An isoleucine in the C-terminal loop, a greasy side chain among charged neighbours, was the most distinctive residue of this site on mitochondrial ATP synthase subunit d from Gongylonema pulchrum. Nearby lay a cluster of aromatic residues and an acidic helix. The binder was a nanobody. Every structure and effect described here came from computational prediction and assessment of the interface, not from measurement.

Target sequence: MDKLLPKKTKEELEAIARDNSLAPDKKYVKFHDVFNELDAEIKEKLPLPPMYAGLHDETKTKIRAIFREKTSFDEKQEKLENLYQTLSEEEKKLAPEWGEIRR

Starting nanobody: QVQLQESGGGLVQAGGSLRLSCTYSGQTALIYAMGWFRQAPGKERETVATIRTRSGKTQYADAVKGRFTISRDNAKDTVYLEMNSLKPEDTAVYYCASRSGTPNSPPTDNWGQGTQVTVSS

Predicted structure:
Amino acid sequence: MDKLLPKKTKEELEAIARDNSLAPDKKYVKFHDVFNELDAEIKEKLPLPPMYAGLHDETKTKIRAIFREKTSFDEKQEKLENLYQTLSEEEKKLAPEWGEIRR
Amino acid sequence: QVQLQESGGGLVQAGGSLRLSCTYSGQTALIYAMGWFRQAPGKERETVATIRTRSGKTQYADAVKGRFTISRDNAKDTVYLEMNSLKPEDTAVYYCASRSGTPNSPPTDNWGQGTQVTVSS
């Protein structure tokens, strides 16, 4: 993982991590913005988060396409939620629950 | 770590209107959905209305379609429920909720304490 990232990118991530003026949620958004600007060749080599490991290959391909986009964090979240809604009931059991607020 | 506070509940006559407000604070950058839910005595809590925070897409329970409107004011960190043509069966405690999540972790839900709405005939 860390061998895949440019030195400048690692330094940016470390600076965000050390910034005590940022709450954890805001740090995550800034981490996303740093990863968002990586070259597509680097993004292709990054592993998907482990929570997607059990999904069908077609679904993983769609998730990778979403991660490659230079869209906002909010836009990517919406696309992942919409993708989740298209999955069969069997595959939904293997995916993160991006659905409705649990009542 | 999201704090939600409802307000605007009260007693109203059938056919009347109320506007509920929910202010949210804390770690709000990861919120992607918010909603209103209600629970009448002896019943399970049910969905009333939801809104996706970025697109503004809304969904409503059949029982409230055409009478209730959910909306969000990003500048005030507030979600509203405008309730019109109120009926006695709308009597319940109304709760605001939010859902936060990231592409790398399961989502989490946060709930307010609730506000009472009572509709008299």
């Amino acid at each position: 993982m860390d061998k895949l990232l440019p030195k400048k990118t690692k330094e940016e991530l470390e600076a965000i991590a050390r910034d005590n003026s940022l709450a954890p949620d805001k740090k995550y958004v800034k981490f996303h913005d740093v990863f968002n600007e990586l070259d597509a060749e680097i993004k292709e080599k990054l592993p998907l988060p482990p929570m997607y490991a059990g999904l069908h290959d077609e679904t993983k391909t769609k998730i990778r396409a979403i991660f490659r986009e230079k869209t906002s964090f909010d836009e990517k979240q919406e696309k992942l939620e919409n993708l989740y809604q298209t999955l069969s009931e069997e595959e939904k059991k293997l995916a993160p629950e991006w659905g409705e607020i649990r009542r | 770590q999201v704090q939600l506070q409802e307000s605007g509940g009260g007693l109203v006559q059938a056919g009347g209107s109320l506007r509920l407000s929910c202010t949210y604070s804390g770690q709000t950058a990861l919120i992607y959905a918010m909603g209103w839910f209600r629970q009448a005595p002896g019943k399970e809590r049910e969905t009333v209305a939801t809104i996706r925070t970025r697109s503004g897409k809304t969904q409503y329970a059949d029982a409230v379609k055409g009478r209730f409107t959910i909306s969000r004011d990003n500048a005030k960190d507030t979600v509203y429920l405008e309730m019109n043509s109120l009926k006695p069966e709308d009597t319940a405690v109304y709760y605001c909720a939010s859902r936060s999540g990231t592409p790398n972790s399961p989502p989490t839900d946060n709930w307010g304490q609730g506000t009472q709405v009572t509709v008299s005939s």

Numbering is sequential along each chain, with no antibody scheme. At the start, the nanobody's framework and CDR3 covered that isoleucine, target Ile101. The tip of CDR3 lay against target Tyr28, Phe67 and Phe73, CDR1 met target Asp25, and CDR2 faced the acidic helix. Each mutation below is in the nanobody and was made on the running best.

The first mutant combined Met34→Asn in CDR1 with Pro103→Leu in CDR3, and predicted affinity rose. Position 34 only grazed target Ile101 before and after. Leu103 kept proline's packing on target Phe67, Phe73 and Gln77 and its backbone hydrogen bond to Tyr52, traded packing on Tyr28 and Leu80 for Lys76, and added a backbone bond to Tyr28. Nanobody Arg54 also gained a salt bridge to target Glu75. Leucine plausibly suited the aromatic cluster, though neither mutation was tested alone. Both were carried forward.

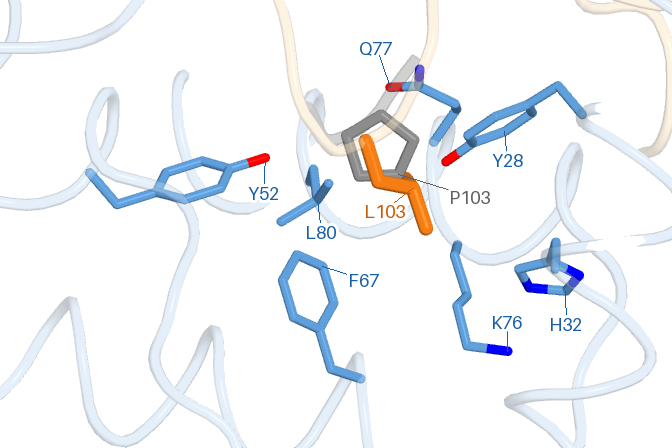
Pro103→Leu among target Tyr28, Tyr52, Phe67 and Gln77, with the old side chain gray, the new one orange and target residues blue. These views use one predicted model apiece and draw its polar contacts as dashes; only those that persist from model to model count as bonds in the text.

Arg54→Asn, Arg99→Asn and Asn104→Trp together were a large predicted setback. No reliable pose emerged, so only the old contacts could be read. Arg54 had paired with target Glu75, Asn104 had rested on target Pro49, and Arg99 had hydrogen-bonded to the target backbone at Trp98, Gly99 and Glu100. Asparagine lacks arginine's reach and charge, which may have mattered at either position.

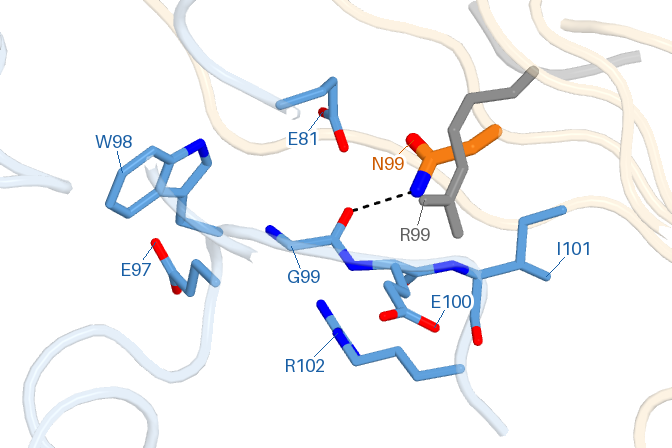
Arg99→Asn beside the target loop from Glu97 to Arg102.

The nanobody was next changed by Leu30→Val, Ile31→Glu and Leu103→Ile, which impaired modelled binding. Val30 traded target Tyr28 and Phe73 for Val29, Glu31 found no steady partner, and Ile103 kept its packing but lost the backbone bond to target Tyr28. Nanobody residues 27 to 29 also let go of target Asp25, suggesting that CDR1 had loosened.

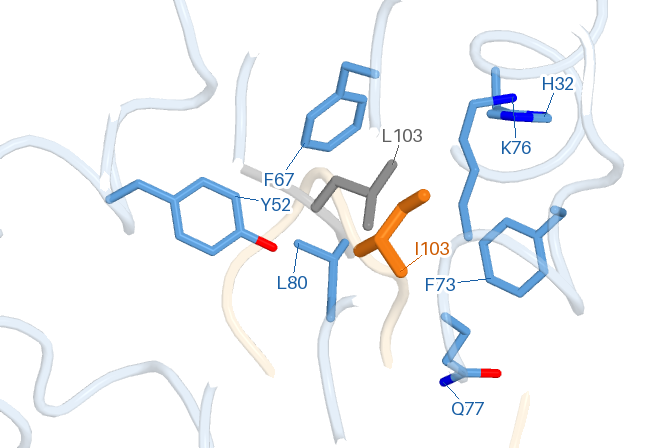
Leu103→Ile with target Tyr52, Phe67, Phe73 and Leu80.

The mutant with Arg54→Ile, Thr102→Met and Asn104→Val was expected to bind far less tightly than the running best. Ile54 lay on target Gln77 and Glu78, with no charge to pair with Glu75. Met102 left target Tyr28 for Glu81, while Val104 left Pro49 for Tyr28. CDR1 again lost its backbone bonds to target Asp25. The damage was spread over all three loops and could not be assigned to one mutation.

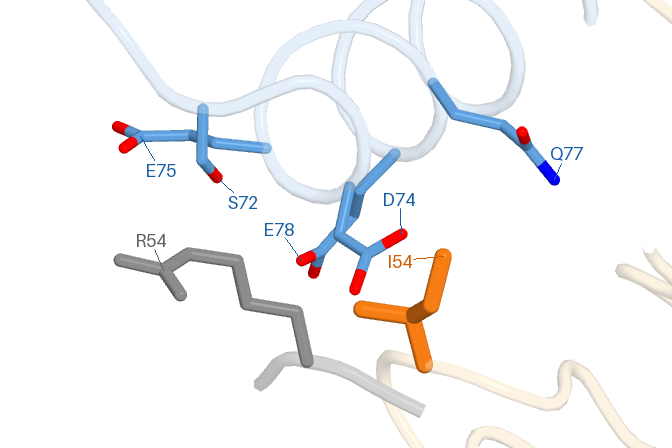
Arg54→Ile near target Asp74, Glu75, Gln77 and Glu78.

With Ala97→Tyr and Arg99→Gly, predicted affinity fell sharply. The complex could not be modelled with confidence. Glycine had no side chain to replace arginine's hydrogen bonds to the target loop, and tyrosine put a large ring where alanine had just reached target Ile101. Either could have been enough.

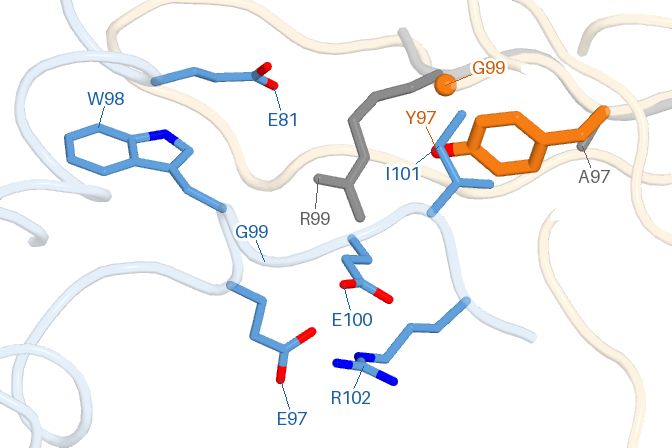
Ala97→Tyr and Arg99→Gly laid onto the earlier design's pose, beside target Trp98, Gly99, Glu100 and Ile101.

Thr28→Lys, on its own in CDR1, was a predicted setback. A positive charge beside target Asp25 might look attractive, but threonine's contact had been a backbone hydrogen bond. Lysine lost it, formed no salt bridge and only brushed the aspartate. Local backbone geometry seemed to matter more than charge.

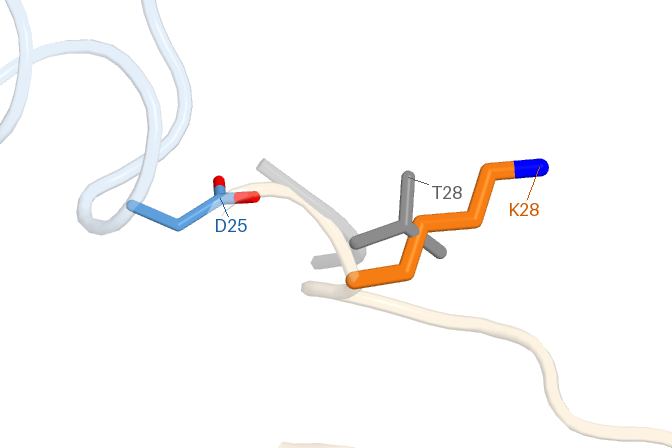
Thr28→Lys next to target Asp25.

Ala29→Tyr came paired with Leu103→Lys, and modelled binding was severely impaired. There was no trustworthy pose to inspect. Ala29 had bonded to target Asp25 through its backbone, and Leu103 had sat against target Phe67 and Phe73. Placing a charge among those rings was probably costly, although the tyrosine may have contributed.

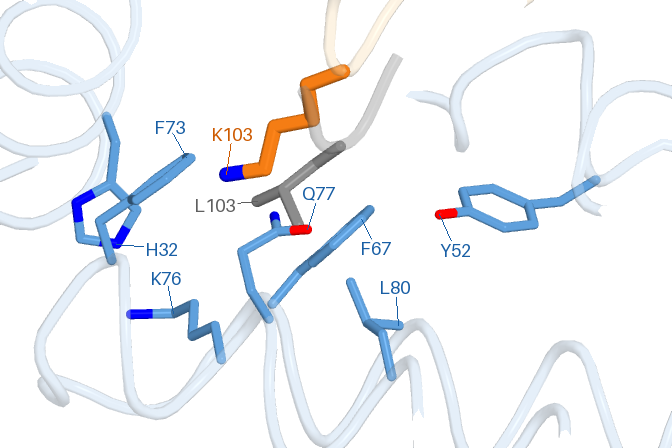
Leu103→Lys among target Tyr52, Phe67, Phe73 and Lys76.

The Thr28→Arg mutant was expected to bind less tightly than the running best. Like lysine, arginine gave up the backbone bond and hardly met target Asp25. Farther off, nanobody Arg52 lost a hydrogen bond to target Asn82, and nanobody Arg54 lost its salt bridge to Glu75. Both long, basic side chains thus appeared to unsettle an arrangement that threonine supported.

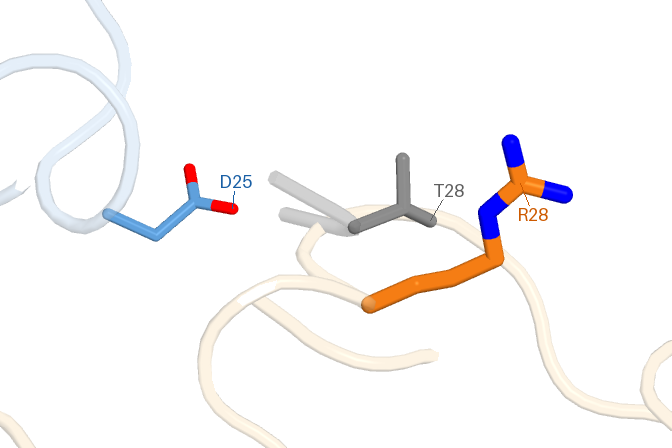
Thr28→Arg next to target Asp25.

Ala29→Leu brought a gain in predicted affinity. Leucine preserved the backbone bond and packing with target Asp25 and reached on to Lys26, whose long aliphatic stem is a reasonable partner for a hydrophobic side chain. Nanobody Arg52 also packed against target Glu81. These additions apparently outweighed the loss of the bond from nanobody Leu103 to target Tyr28 and of Pro107's contact with target Trp98. Leu29 joined the running best.

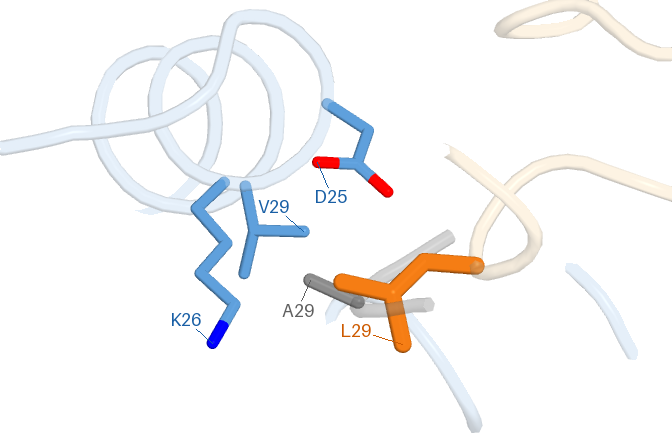
Ala29→Leu with target Asp25, Lys26 and Val29.

Arg52→Leu in CDR2 with Thr108→Phe in CDR3 amounted to a major predicted setback. The model gave no dependable pose. Arg52 had formed salt bridges with target Glu81 and Glu100 and hydrogen bonds to the backbone of Trp98 and Gly99, none of which a leucine side chain can make. Thr108 had no steady target contact, so any effect of phenylalanine there was unexplained.

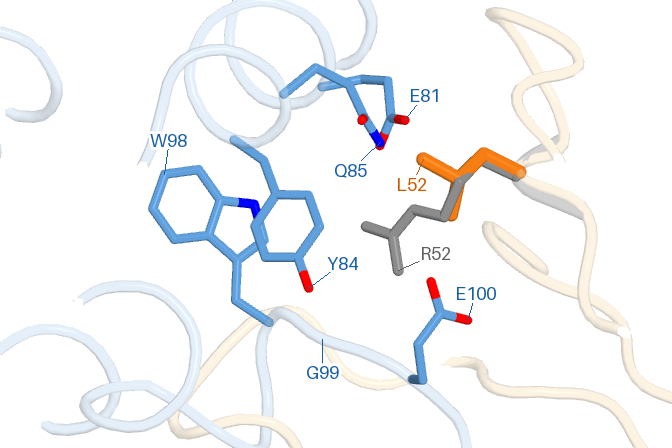
Arg52→Leu laid onto the earlier design's pose, near target Glu81, Trp98, Gly99 and Glu100.

The next mutant carried Leu30→Val, Asn34→Gln and Ala97→Leu, and modelled binding suffered badly. Gln34 remained marginal and Leu97 still touched target Ile101. Val30 lost target Tyr28, while nanobody Gln27 and Leu29 came away from target Asp25. Both mutants containing Val30 had loosened this contact, hinting that the longer leucine helped seat CDR1, though neither isolated it.

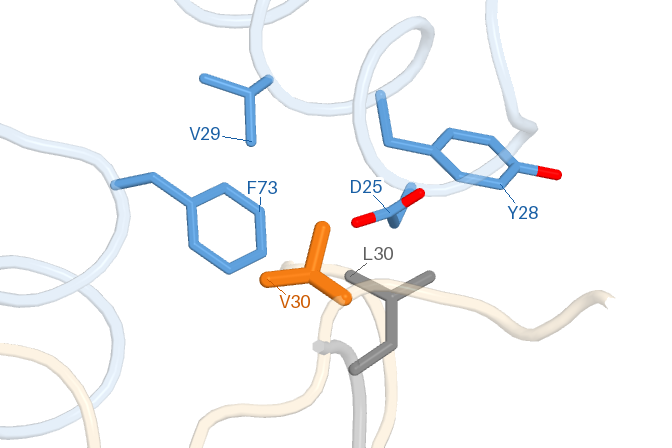
Leu30→Val with target Asp25, Tyr28, Val29 and Phe73.

The mutant with Ala33→Val and Ala97→Phe was expected to bind much more weakly than the running best. Val33 lost alanine's faint contact with target Glu100 and Ile101. Phe97 packed on that isoleucine, but nanobody Asp109 no longer did, and nanobody Trp111 left target Arg103. The ring may have crowded its neighbours off the target's tail.

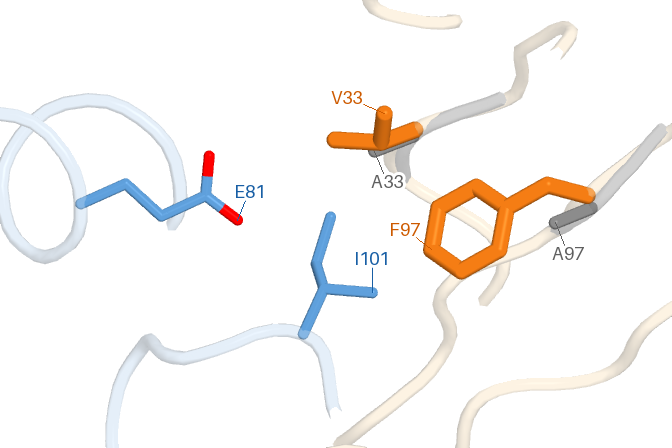
Ala33→Val and Ala97→Phe near target Glu81 and Ile101, with the old binder laid onto the new pose.

Ser55→Thr with Asp109→Ile gave a large loss of predicted affinity. Serine had hydrogen-bonded to target Glu81, whereas threonine merely skimmed Glu78. Ile109 still packed on target Ile101, but the pose shifted: nanobody Phe37 lost that isoleucine and nanobody Arg99 lost its bond to target Gly99. A more hydrophobic neighbour for Ile101 was not enough to hold this mutant in place.

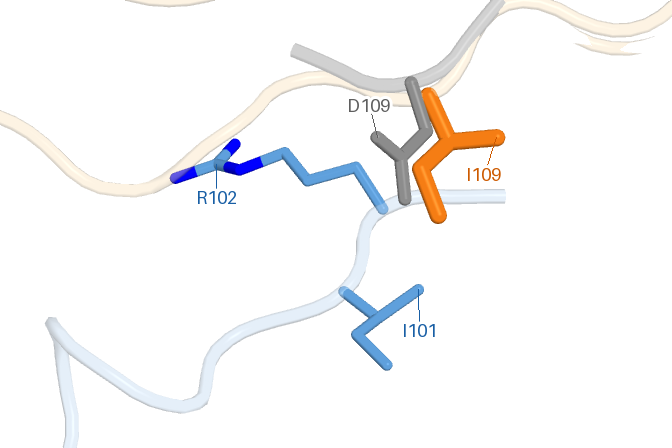
Asp109→Ile beside target Ile101 and Arg102, with the old binder laid onto the new pose.

Ala33→Tyr, Arg52→Leu and Asn104→Ile together were a predicted improvement. Tyr33 spanned target Glu81 and Ile101, where alanine had made almost no contact. Leu52 gave up arginine's salt bridges and packed on target Glu78, and nanobody Arg54 and Ser55 gained backbone bonds to that glutamate. Ile104 kept target Pro49 but lost Phe67. Leu52 had earlier been part of a large loss, so context mattered; perhaps tyrosine filled space that arginine vacated, or Phe108 had been the earlier problem. All three mutations were kept.

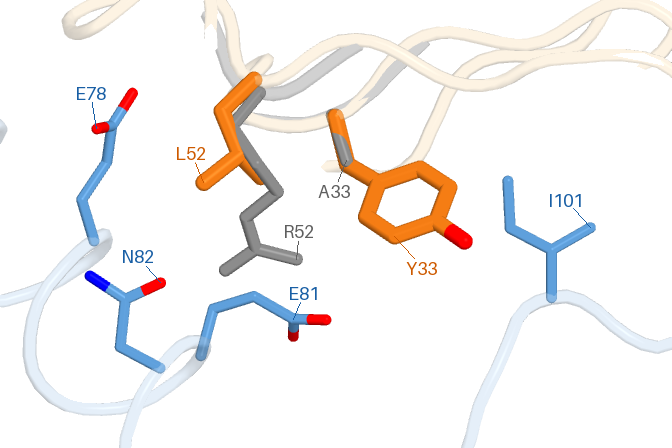
Ala33→Tyr and Arg52→Leu with target Glu78, Glu81 and Ile101, the old binder laid onto the new pose.

Ala97→Phe, now made alone, strongly impaired modelled binding. Alanine had packed on target Ile101, but phenylalanine made no lasting target contact. Nanobody Tyr33 and Phe37 lost the isoleucine too, and Tyr33 also left target Glu81. This isolated the cost of the ring and fitted the earlier losses involving tyrosine and leucine here: position 97 probably had to stay small to leave the isoleucine room.

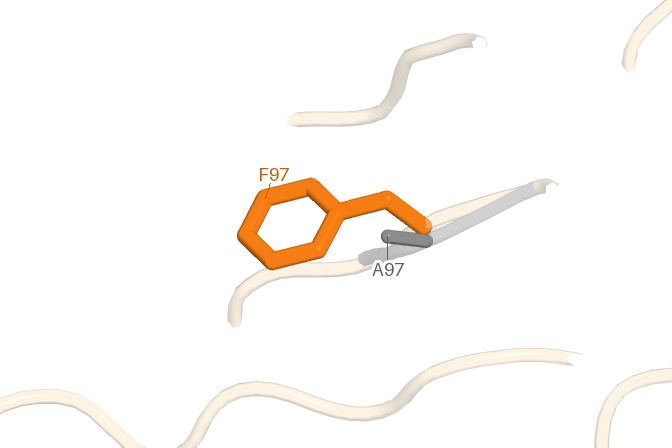
Ala97→Phe, with the old binder laid onto the new pose and no target residue close enough to draw.

The mutant with Tyr33→Val and Thr108→Phe was expected to bind far less well than the running best. Valine retained target Ile101 but did not reach Glu81. The pose shifted, with nanobody Leu52 leaving target Glu78 and Arg54 losing its packing on target Glu75. Phe108, like threonine, made no steady contact. A shorter residue at 33 could explain this, but both Phe108 mutants had fared badly, so the cause remained shared or uncertain.

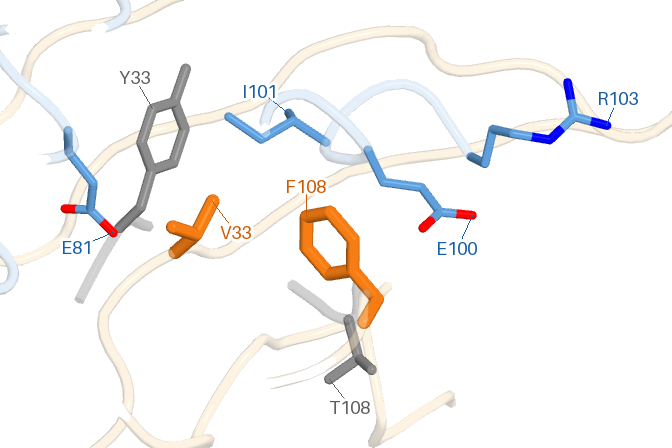
Tyr33→Val and Thr108→Phe with target Glu81, Glu100, Ile101 and Arg103.

Ser55→Met lowered predicted affinity. Methionine kept the backbone bond to target Glu78 but replaced serine's side-chain hydrogen bond with packing, and nanobody Leu52 lost its contact with the same glutamate. A small hydroxyl-bearing residue seemed a better match for this carboxylate than a long nonpolar one.

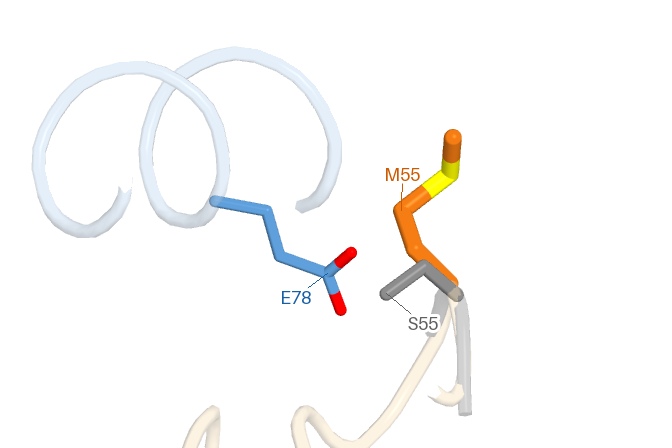
Ser55→Met against target Glu78.

Leu52→Arg, Arg54→Tyr and Leu103→Pro added up to a large predicted setback. Arg52 recovered its salt bridges to target Glu81 and Glu100, but Tyr54 touched only Asp74, losing the salt bridge to Glu75 and the backbone bond to Glu78. Pro103 retained none of leucine's contacts and met only target Tyr28, while nanobody Leu29 lost its bond to target Asp25. The restored charge pairs evidently did not compensate.

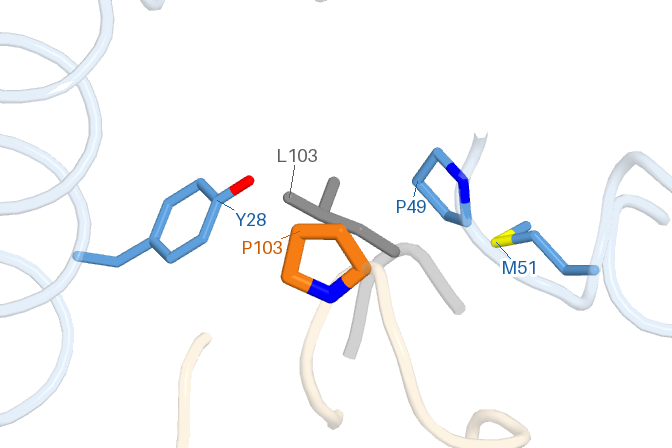
Leu103→Pro near target Tyr28, Pro49 and Met51, with the old binder laid onto the new pose.

The best design overall therefore carried Ala29→Leu, Ala33→Tyr, Met34→Asn, Arg52→Leu, Pro103→Leu and Asn104→Ile. It had a confidently modelled interface and was predicted to bind far better than the starting nanobody.

Final nanobody: QVQLQESGGGLVQAGGSLRLSCTYSGQTLLIYYNGWFRQAPGKERETVATILTRSGKTQYADAVKGRFTISRDNAKDTVYLEMNSLKPEDTAVYYCASRSGTLISPPTDNWGQGTQVTVSS

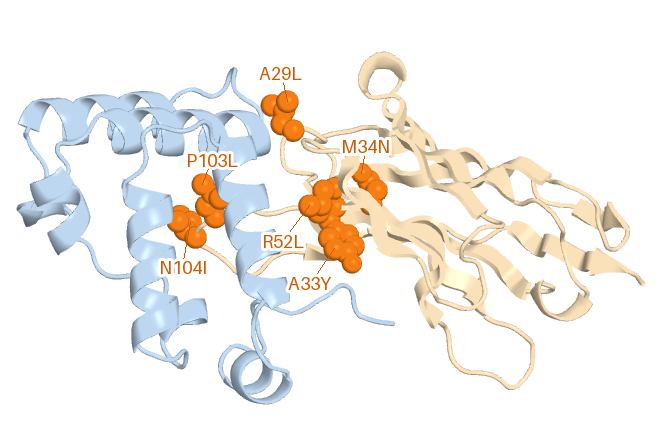
The whole final complex, with the target pale blue, the nanobody pale orange and side chains that differ from the start as orange spheres.

Around target Ile101, the predictions favored a small Ala97 flanked by the nanobody's aromatic Tyr33, Phe37 and Trp111, with Arg99 reaching the target loop's backbone. At target Phe67 and Phe73 they favored leucine at nanobody position 103, with Ile104 on nearby target Pro49. Target Asp25 was best held by the CDR1 backbone, with Thr28 and leucines at 29 and 30. The acidic helix suited Arg54 opposite target Glu75, and Leu52 and a small, hydrogen-bonding Ser55 at target Glu78.

The clearest things to avoid, each tested alone, were phenylalanine at nanobody position 97, lysine or arginine at 28, and methionine at 55. Replacing Arg54 or Arg99, shortening Leu30, or introducing Lys103 or Phe108 was also disfavored, but only in combination with other mutations. Throughout, the predictions favored added bulk where it extended a contact while leaving the grip on target Ile101 and Asp25 intact.